A nanobody against the bacterial flagellar protein FlbD

The starting design is a nanobody (VHH) that meets its target, the bacterial flagellar protein FlbD, with all three CDR loops. Every effect on binding described here comes from a computed model of the complex, so neither structures nor outcomes are measurements.

Target sequence: MIRLTRLNGKEYVLNALLIESLEATPDTMITLINGKKFVIRESIPEVIHTLKEFYRDINAIKASIIQHTEIEKGGMENG

Starting nanobody: QVQLVETGGGLVQTGGSLRLSCKASGRTLYIIFMGWFRQAPGKERDFVAKINVILGIPTYADSVKGRFTISRDNASNMVYLLMNNLKPEDTAVYYCAALDIFNLYLRPEGGFAYWGQGTQVTVSS

Residues are numbered sequentially along each chain, not by an antibody scheme. In CDR1, Leu29 rests on target Asn59, Tyr30 and Ile32 lie against helical target Tyr55, and Phe33 covers target Glu20 and Ile33. In CDR2, Lys50 forms a salt bridge with target Glu20, while Ile54 and Leu55 meet target Leu17. In CDR3, Ile101 and Phe102 sit by target Lys52, and Leu104 and Tyr105 follow the target strand around Leu22 and Glu23. This is the first working design, and a variant replaces it only if predicted to bind better.

The first design combines Leu55Asn in CDR2 with Leu104Gly in CDR3, and predicted affinity is lower. The two leucines had rested on target Leu17 and Leu22, respectively. The variant cannot be placed reliably, but a polar amide and a missing side chain would both remove hydrophobic contact.

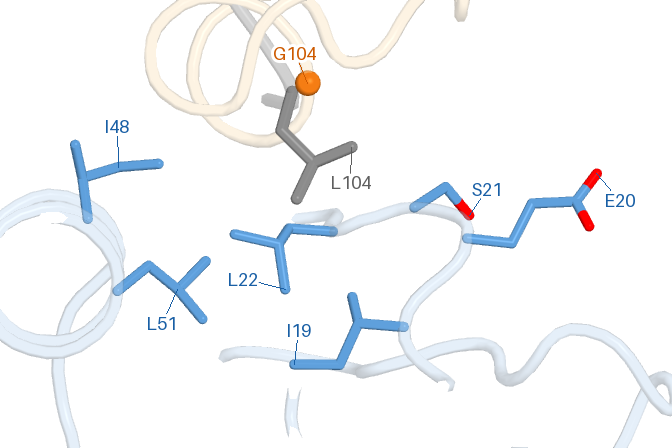
Leu104Gly, overlaid on the earlier pose near target Glu20, Ser21 and Leu22, with the old side chain gray, the new one orange and target residues blue. The close-ups each come from a single predicted structure, whose polar contacts are dashed; only those that persist from model to model count as bonds in the text.

Ile32Val in CDR1 and Asn52Gln in CDR2 are predicted to stabilize the complex greatly, and this becomes the working design. Val32 keeps the contact with target Tyr55. Asn52 only grazed target Leu17, whereas Gln52, one methylene longer, lies against it and hydrogen bonds to its backbone. Binder Ile57 also gains target Ile33, and Tyr105 gains target Leu22 and Ile48. The longer reach of glutamine is a plausible cause, though valine may contribute.

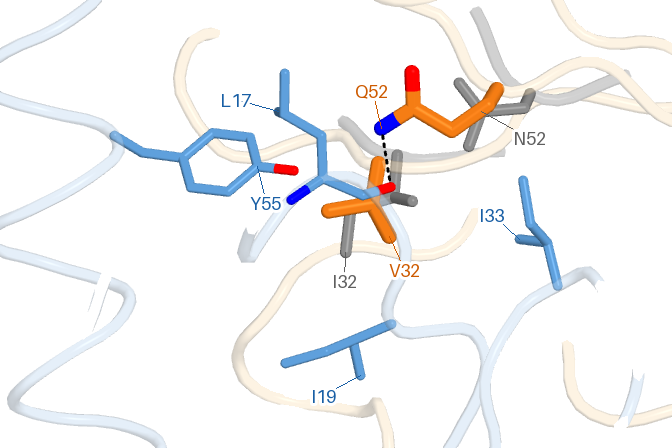
Asn52Gln and Ile32Val with target Leu17, Ile19, Ile33 and Tyr55.

With Ile101Val and Leu104Trp in CDR3, the design is a poorer predicted binder. Val101 still meets target Leu51, Lys52 and Tyr55. Leu104 had touched target Leu22 and paired with it backbone to backbone; tryptophan instead contacts target Ile19, Glu20 and Leu51, hydrogen bonding to the Glu20 backbone. Binder Phe102 and Tyr105 also lose contacts, suggesting that the bulky indole displaces the loop.

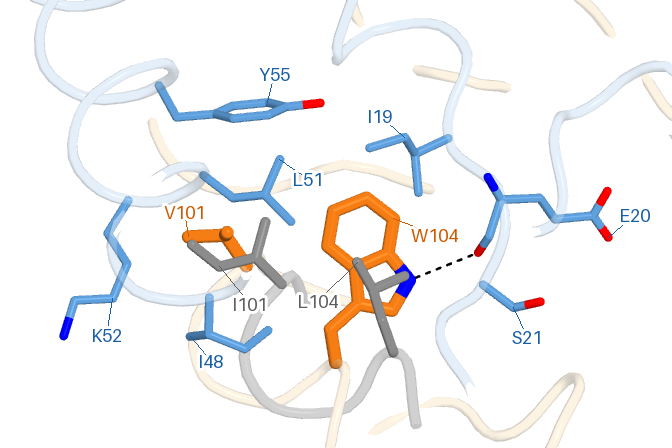
Leu104Trp and Ile101Val among target Ile19, Glu20, Leu51 and Tyr55.

Val32Tyr and Phe33Leu, both in CDR1, are predicted to be strongly deleterious, and the model settles on no dependable arrangement. Val32 had touched target Tyr55, and Phe33 target Glu20 and Ile33. Tyrosine may crowd a site that accommodates small branched residues, while leucine gives up a flat aromatic face.

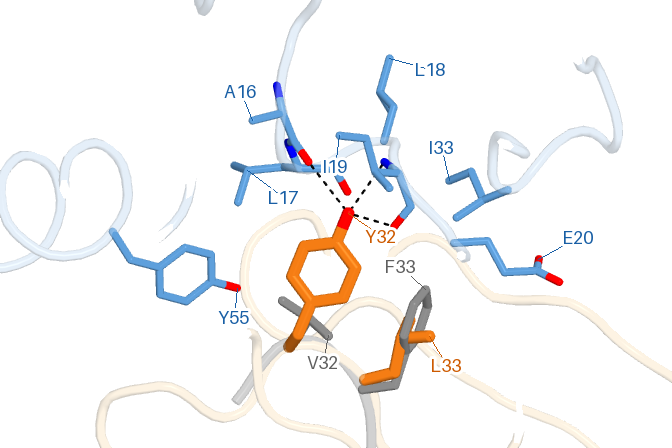
Val32Tyr and Phe33Leu near target Glu20, Ile33 and Tyr55.

Next come Val32Leu, Gln52Tyr and Ile54Phe, for which predicted affinity is much lower. The binding geometry is uncertain. All three add bulk beside target Tyr55 or Leu17, and tyrosine removes the amide that reached the Leu17 backbone, so crowding and a lost hydrogen bond are both possible causes.

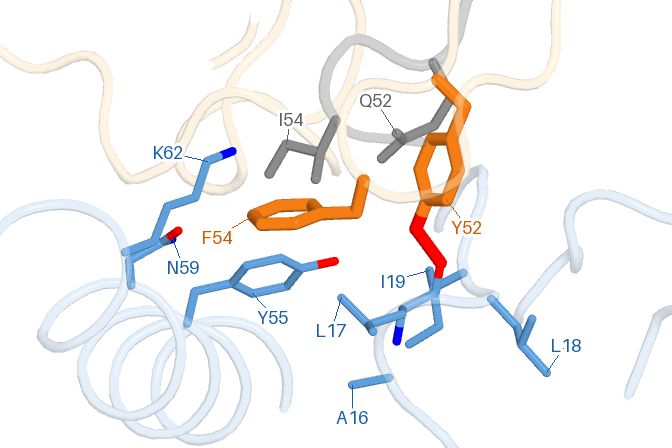
Ile54Phe and Gln52Tyr near target Leu17, Leu18 and Tyr55.

Ile101Pro with Phe102Ile is predicted to destabilize the complex. Of target Leu51, Lys52 and Tyr55, Pro101 retains only the tyrosine. Phe102 had covered target Ile48 and Lys52, but isoleucine merely brushes Ile48. New contacts elsewhere, including binder Tyr30 with target Arg56, apparently do not make up for the thinner coverage of this helix.

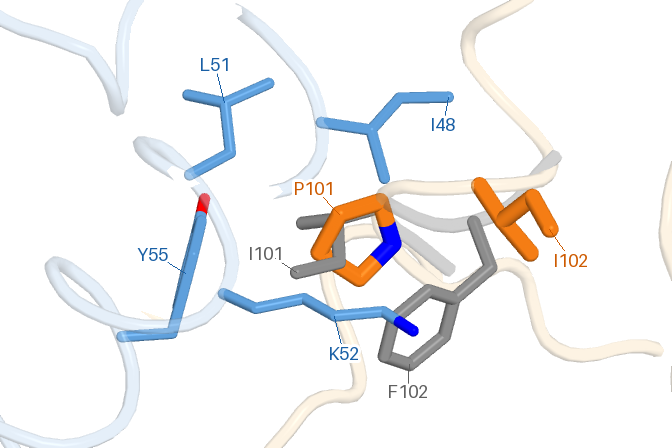
Ile101Pro and Phe102Ile against target Ile48, Leu51, Lys52 and Tyr55.

A design carrying Ile31Ser in CDR1 and Leu104Ala and Arg107Phe in CDR3 is a far poorer predicted binder, with no trustworthy placement. Ile31 and Arg107 had been marginal, just reaching target Tyr55 and Ser21. Shortening Leu104, which lay on target Leu22, is therefore the most obvious suspect, although the other two residues could support loop shape.

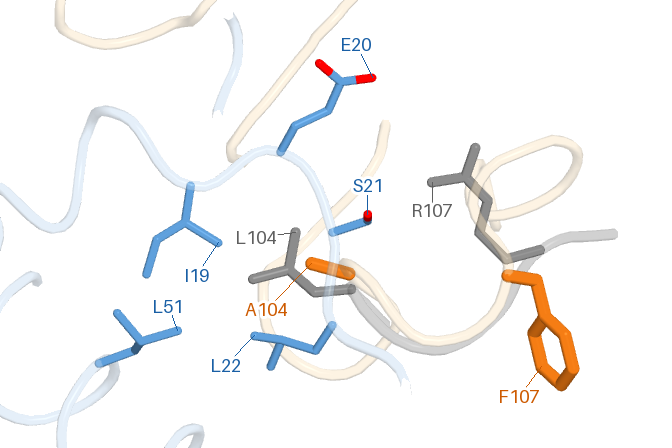
Leu104Ala and Arg107Phe, overlaid on the earlier pose near target Glu20, Ser21 and Leu22.

Tyr30Phe and Ile101Lys together are predicted to destabilize the complex severely. Both original residues lay on target Lys52 and Tyr55, with Ile101 also reaching target Leu51. The new contacts cannot be read with confidence. Phenylalanine removes only a hydroxyl, whereas lysine brings a positive charge to a largely nonpolar patch beside a target lysine, probably the harsher change.

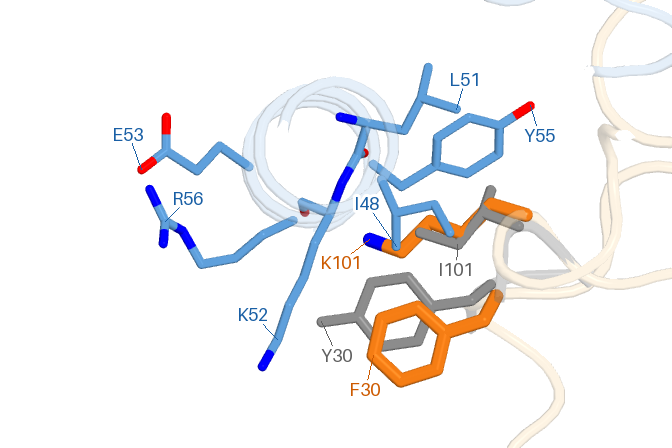
Ile101Lys and Tyr30Phe, overlaid on the earlier pose near target Leu51, Lys52 and Tyr55.

For Phe33Trp with Tyr105Phe, predicted affinity is lower. Trp33 stays on target Ile33 but leaves target Glu20, and Phe105 keeps target Leu22 and Ile44 but loses Ile48. Both positions remain aromatic, which suggests that the exact fit of a ring matters as well as its chemical class.

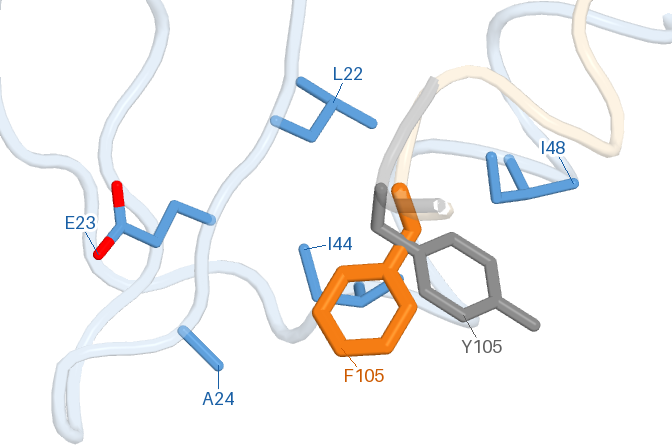
Tyr105Phe beside target Leu22, Ile44 and Ile48.

Leu29Asp in CDR1 and Tyr105His in CDR3 are predicted to be beneficial, and both enter the working design. Asp29 still rests on target Asn59 and adds a backbone hydrogen bond to it. His105 covers target Leu22, Ile44 and Ile48 as tyrosine did, and binder Leu104 gains target Ser21. Aspartate may suit its polar neighbour better than leucine, and the smaller ring may let CDR3 settle, but the two effects cannot be separated.

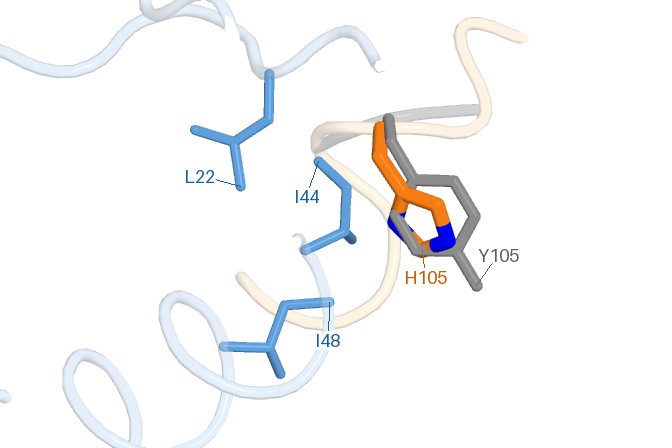
Tyr105His with target Leu22, Ile44 and Ile48.

Ile57Ser in CDR2, paired with Leu99Tyr in CDR3, gives a poorer predicted binder. Tyr99 hydrogen bonds to the backbone of target Glu20, which leucine hardly reached. Serine, however, nearly loses the contact that Ile57 made with target Ile33, and binder His105 leaves target Ile48. The lost nonpolar contact seems to outweigh the new bond.

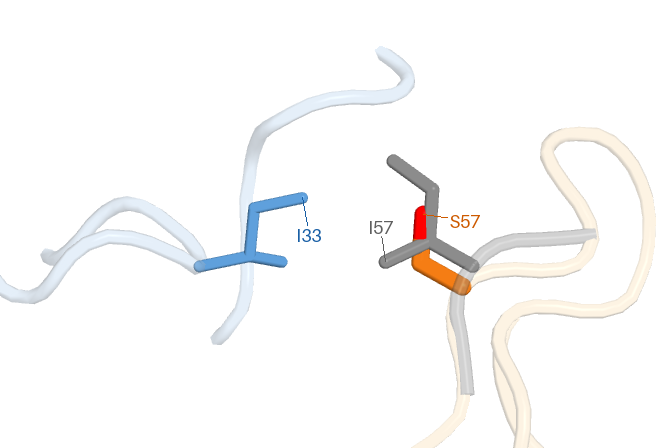
Ile57Ser next to target Ile33.

Three CDR2 substitutions, Ile54Phe, Leu55Val and Ile57Thr, are jointly predicted to be deleterious. Phe54 extends from target Leu17 to target Tyr55 and Ile58, so a larger residue can fit here. But Val55 and Thr57 scarcely reach their former partners, target Leu17 and Ile33, and CDR3 loses target Ser21 and Ile48. These losses probably exceed what the ring adds.

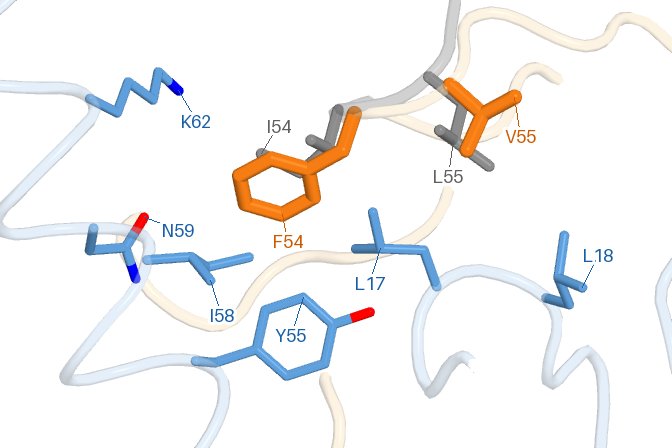
Ile54Phe and Leu55Val near target Leu17, Tyr55 and Ile58.

With Asp29Ala and the reversion His105Tyr, predicted affinity is lower. Ala29 keeps the backbone hydrogen bond to target Asn59 but no longer lies against it, so that bond does not require aspartate. Tyr105 meets target Leu22 and Ile44 without Ile48, and binder Leu104 loses target Ser21. Either substitution could be responsible.

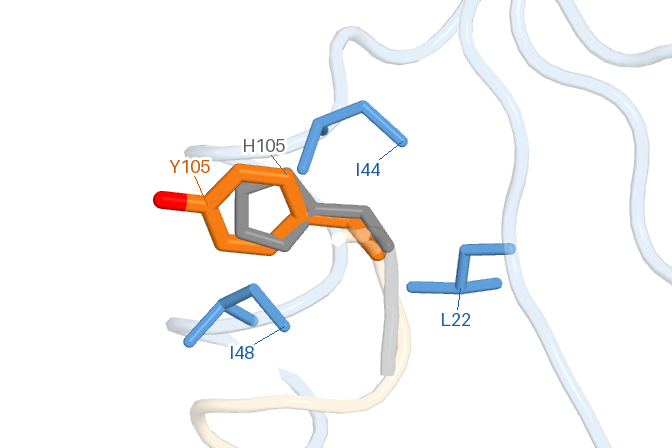
His105Tyr beside target Leu22, Ile44 and Ile48.

Asp29Asn, Ile54Gln and Leu55Tyr are predicted to destabilize the complex. Asn29 behaves like aspartate at target Asn59. Binder Gln54 and Tyr55 both stay on target Leu17 and add hydrogen bonds, to target Lys62 and Asn15 respectively, and the tyrosine also reaches target Leu18. Meanwhile binder Ile57 leaves target Ile33 and His105 leaves target Ile48. Exposed hydrogen bonds compete with water and may be poor compensation.

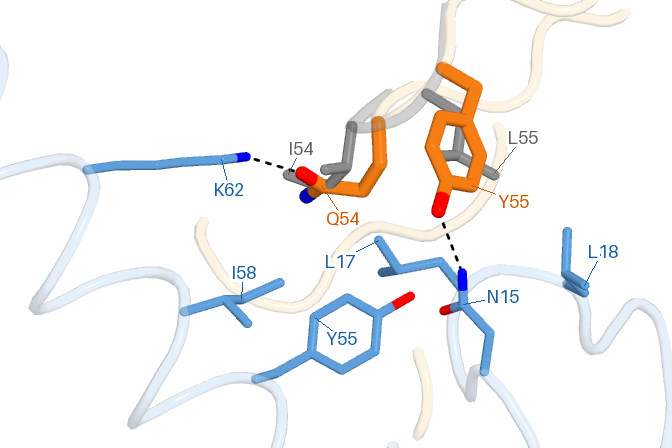
Ile54Gln and Leu55Tyr with target Asn15, Leu17, Leu18 and Lys62.

The combination of Ile54Lys, Phe102Trp and His105Pro is a better predicted binder and becomes the working design. Where isoleucine met only target Leu17, Lys54 also runs along target Tyr55 and Ile58 and hydrogen bonds to Asn59, as suits a long nonpolar stem with a polar tip. Trp102 keeps target Ile48 and Lys52, while Pro105 holds target Ile44 and Ile48 but releases Leu22. Binder Leu55 gains target Leu18, and Leu104 trades target Ser21 for Ile19 and Glu20. Proline may also stiffen CDR3, but the credit belongs to the set.

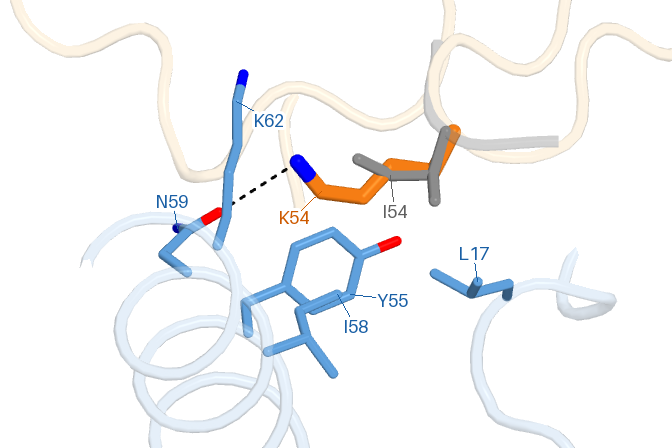
Ile54Lys among target Leu17, Tyr55, Ile58 and Asn59.

Phe33Ile and Leu104Thr make predicted affinity far lower and leave the orientation of the nanobody unresolved. Phe33 had covered target Glu20 and Ile33, and Leu104 target Ile19, Glu20 and Leu22. Both replacements are shorter and beta-branched, so they probably fill these sites poorly.

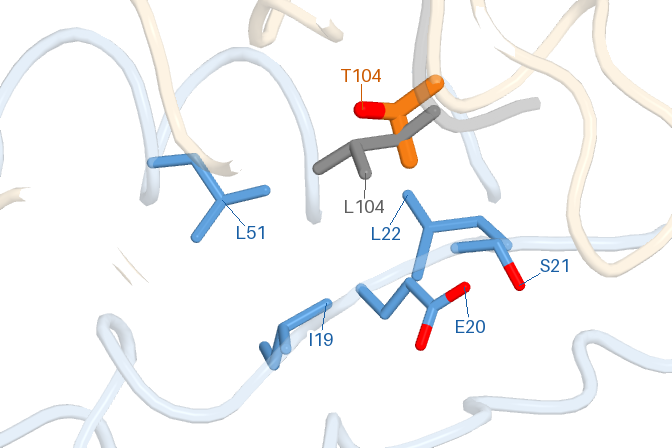
Leu104Thr near target Ile19, Glu20 and Leu22.

Asp29Thr, Phe33Met and Leu104Gln are predicted to be highly deleterious. Thr29 touches target Asn59 without the hydrogen bond, and Met33 only skims target Glu20 and Ile33. Gln104 preserves the backbone pairing with target Leu22 but exchanges leucine's nonpolar contacts for hydrogen bonds to the target Ile19 and Glu20 backbone. Binder Gln52 and Lys54 also loosen their hold. Polar bonds again seem a weak replacement for close hydrophobic fit.

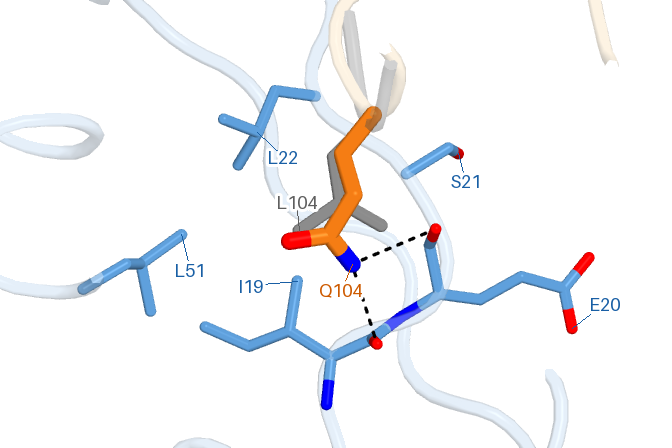
Leu104Gln with target Ile19, Glu20 and Leu22.

Tyr30Ser with Pro105Asn yields a much poorer predicted binder. Tyr30 had spanned target Lys52 and Tyr55, whereas serine makes no lasting contact. Asn105 keeps target Ile44 but swaps Ile48 for Leu22. Binder Leu104 loses target Ile19 and Glu20, Leu106 loses target Ser21, and Glu109 approaches the like-charged target Glu23. A missing CDR1 ring and a shifted CDR3 could both contribute.

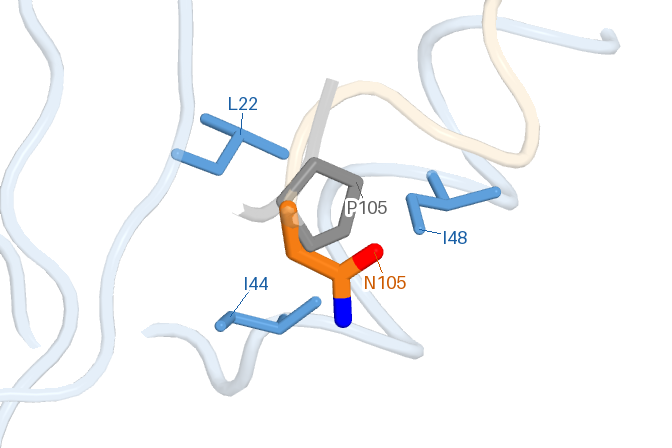
Pro105Asn beside target Leu22, Ile44 and Ile48.

The best design overall carries Leu29Asp, Ile32Val, Asn52Gln, Ile54Lys, Phe102Trp and Tyr105Pro. Its predicted affinity is far higher than that of the starting design, and its interface is modelled with confidence.

Final nanobody: QVQLVETGGGLVQTGGSLRLSCKASGRTDYIVFMGWFRQAPGKERDFVAKIQVKLGIPTYADSVKGRFTISRDNASNMVYLLMNNLKPEDTAVYYCAALDIWNLPLRPEGGFAYWGQGTQVTVSS

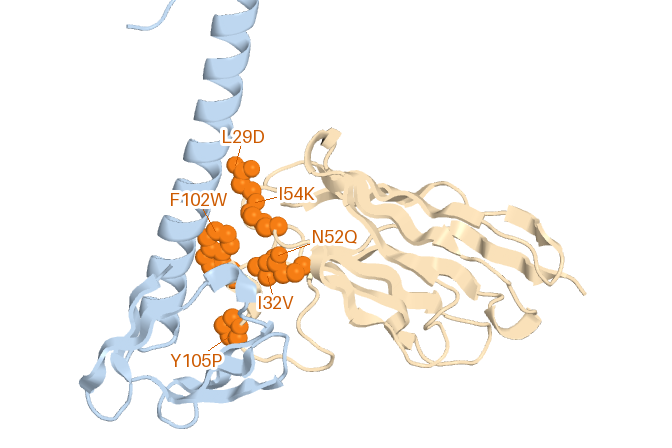
The final complex, with the target pale blue, the nanobody pale orange and side chains that differ from the start as orange spheres.

Substitutions always came in groups, so preferences at single positions are inferences. On the target helix running through Ile48, Leu51, Lys52 and Tyr55, the predictions favor nonpolar coverage: tyrosine at binder position 30, a small branched residue at 32, isoleucine at 101 and a large aromatic at 102. Along the target strand, they favor leucine at 104, with the backbones of Leu104 and Leu106 paired to target Leu22, and a compact ring at 105 against target Ile44 and Ile48. Binder Phe33, Leu55 and Ile57 cover target Glu20, Ile33, Leu17 and Leu18, and every design replacing one of them has lower predicted affinity.

The favored polar residues are binder Gln52 at the target Leu17 backbone and Asp29 and Lys54 at target Asn59, each combining a hydrogen bond with close contact. The salt bridge from binder Lys50 to target Glu20 is retained but untested. The predictions argue against shrinking the hydrophobic anchors, adding bulk at 32 or 104, placing a positive charge at 101, and gaining hydrogen bonds at the expense of nonpolar contact.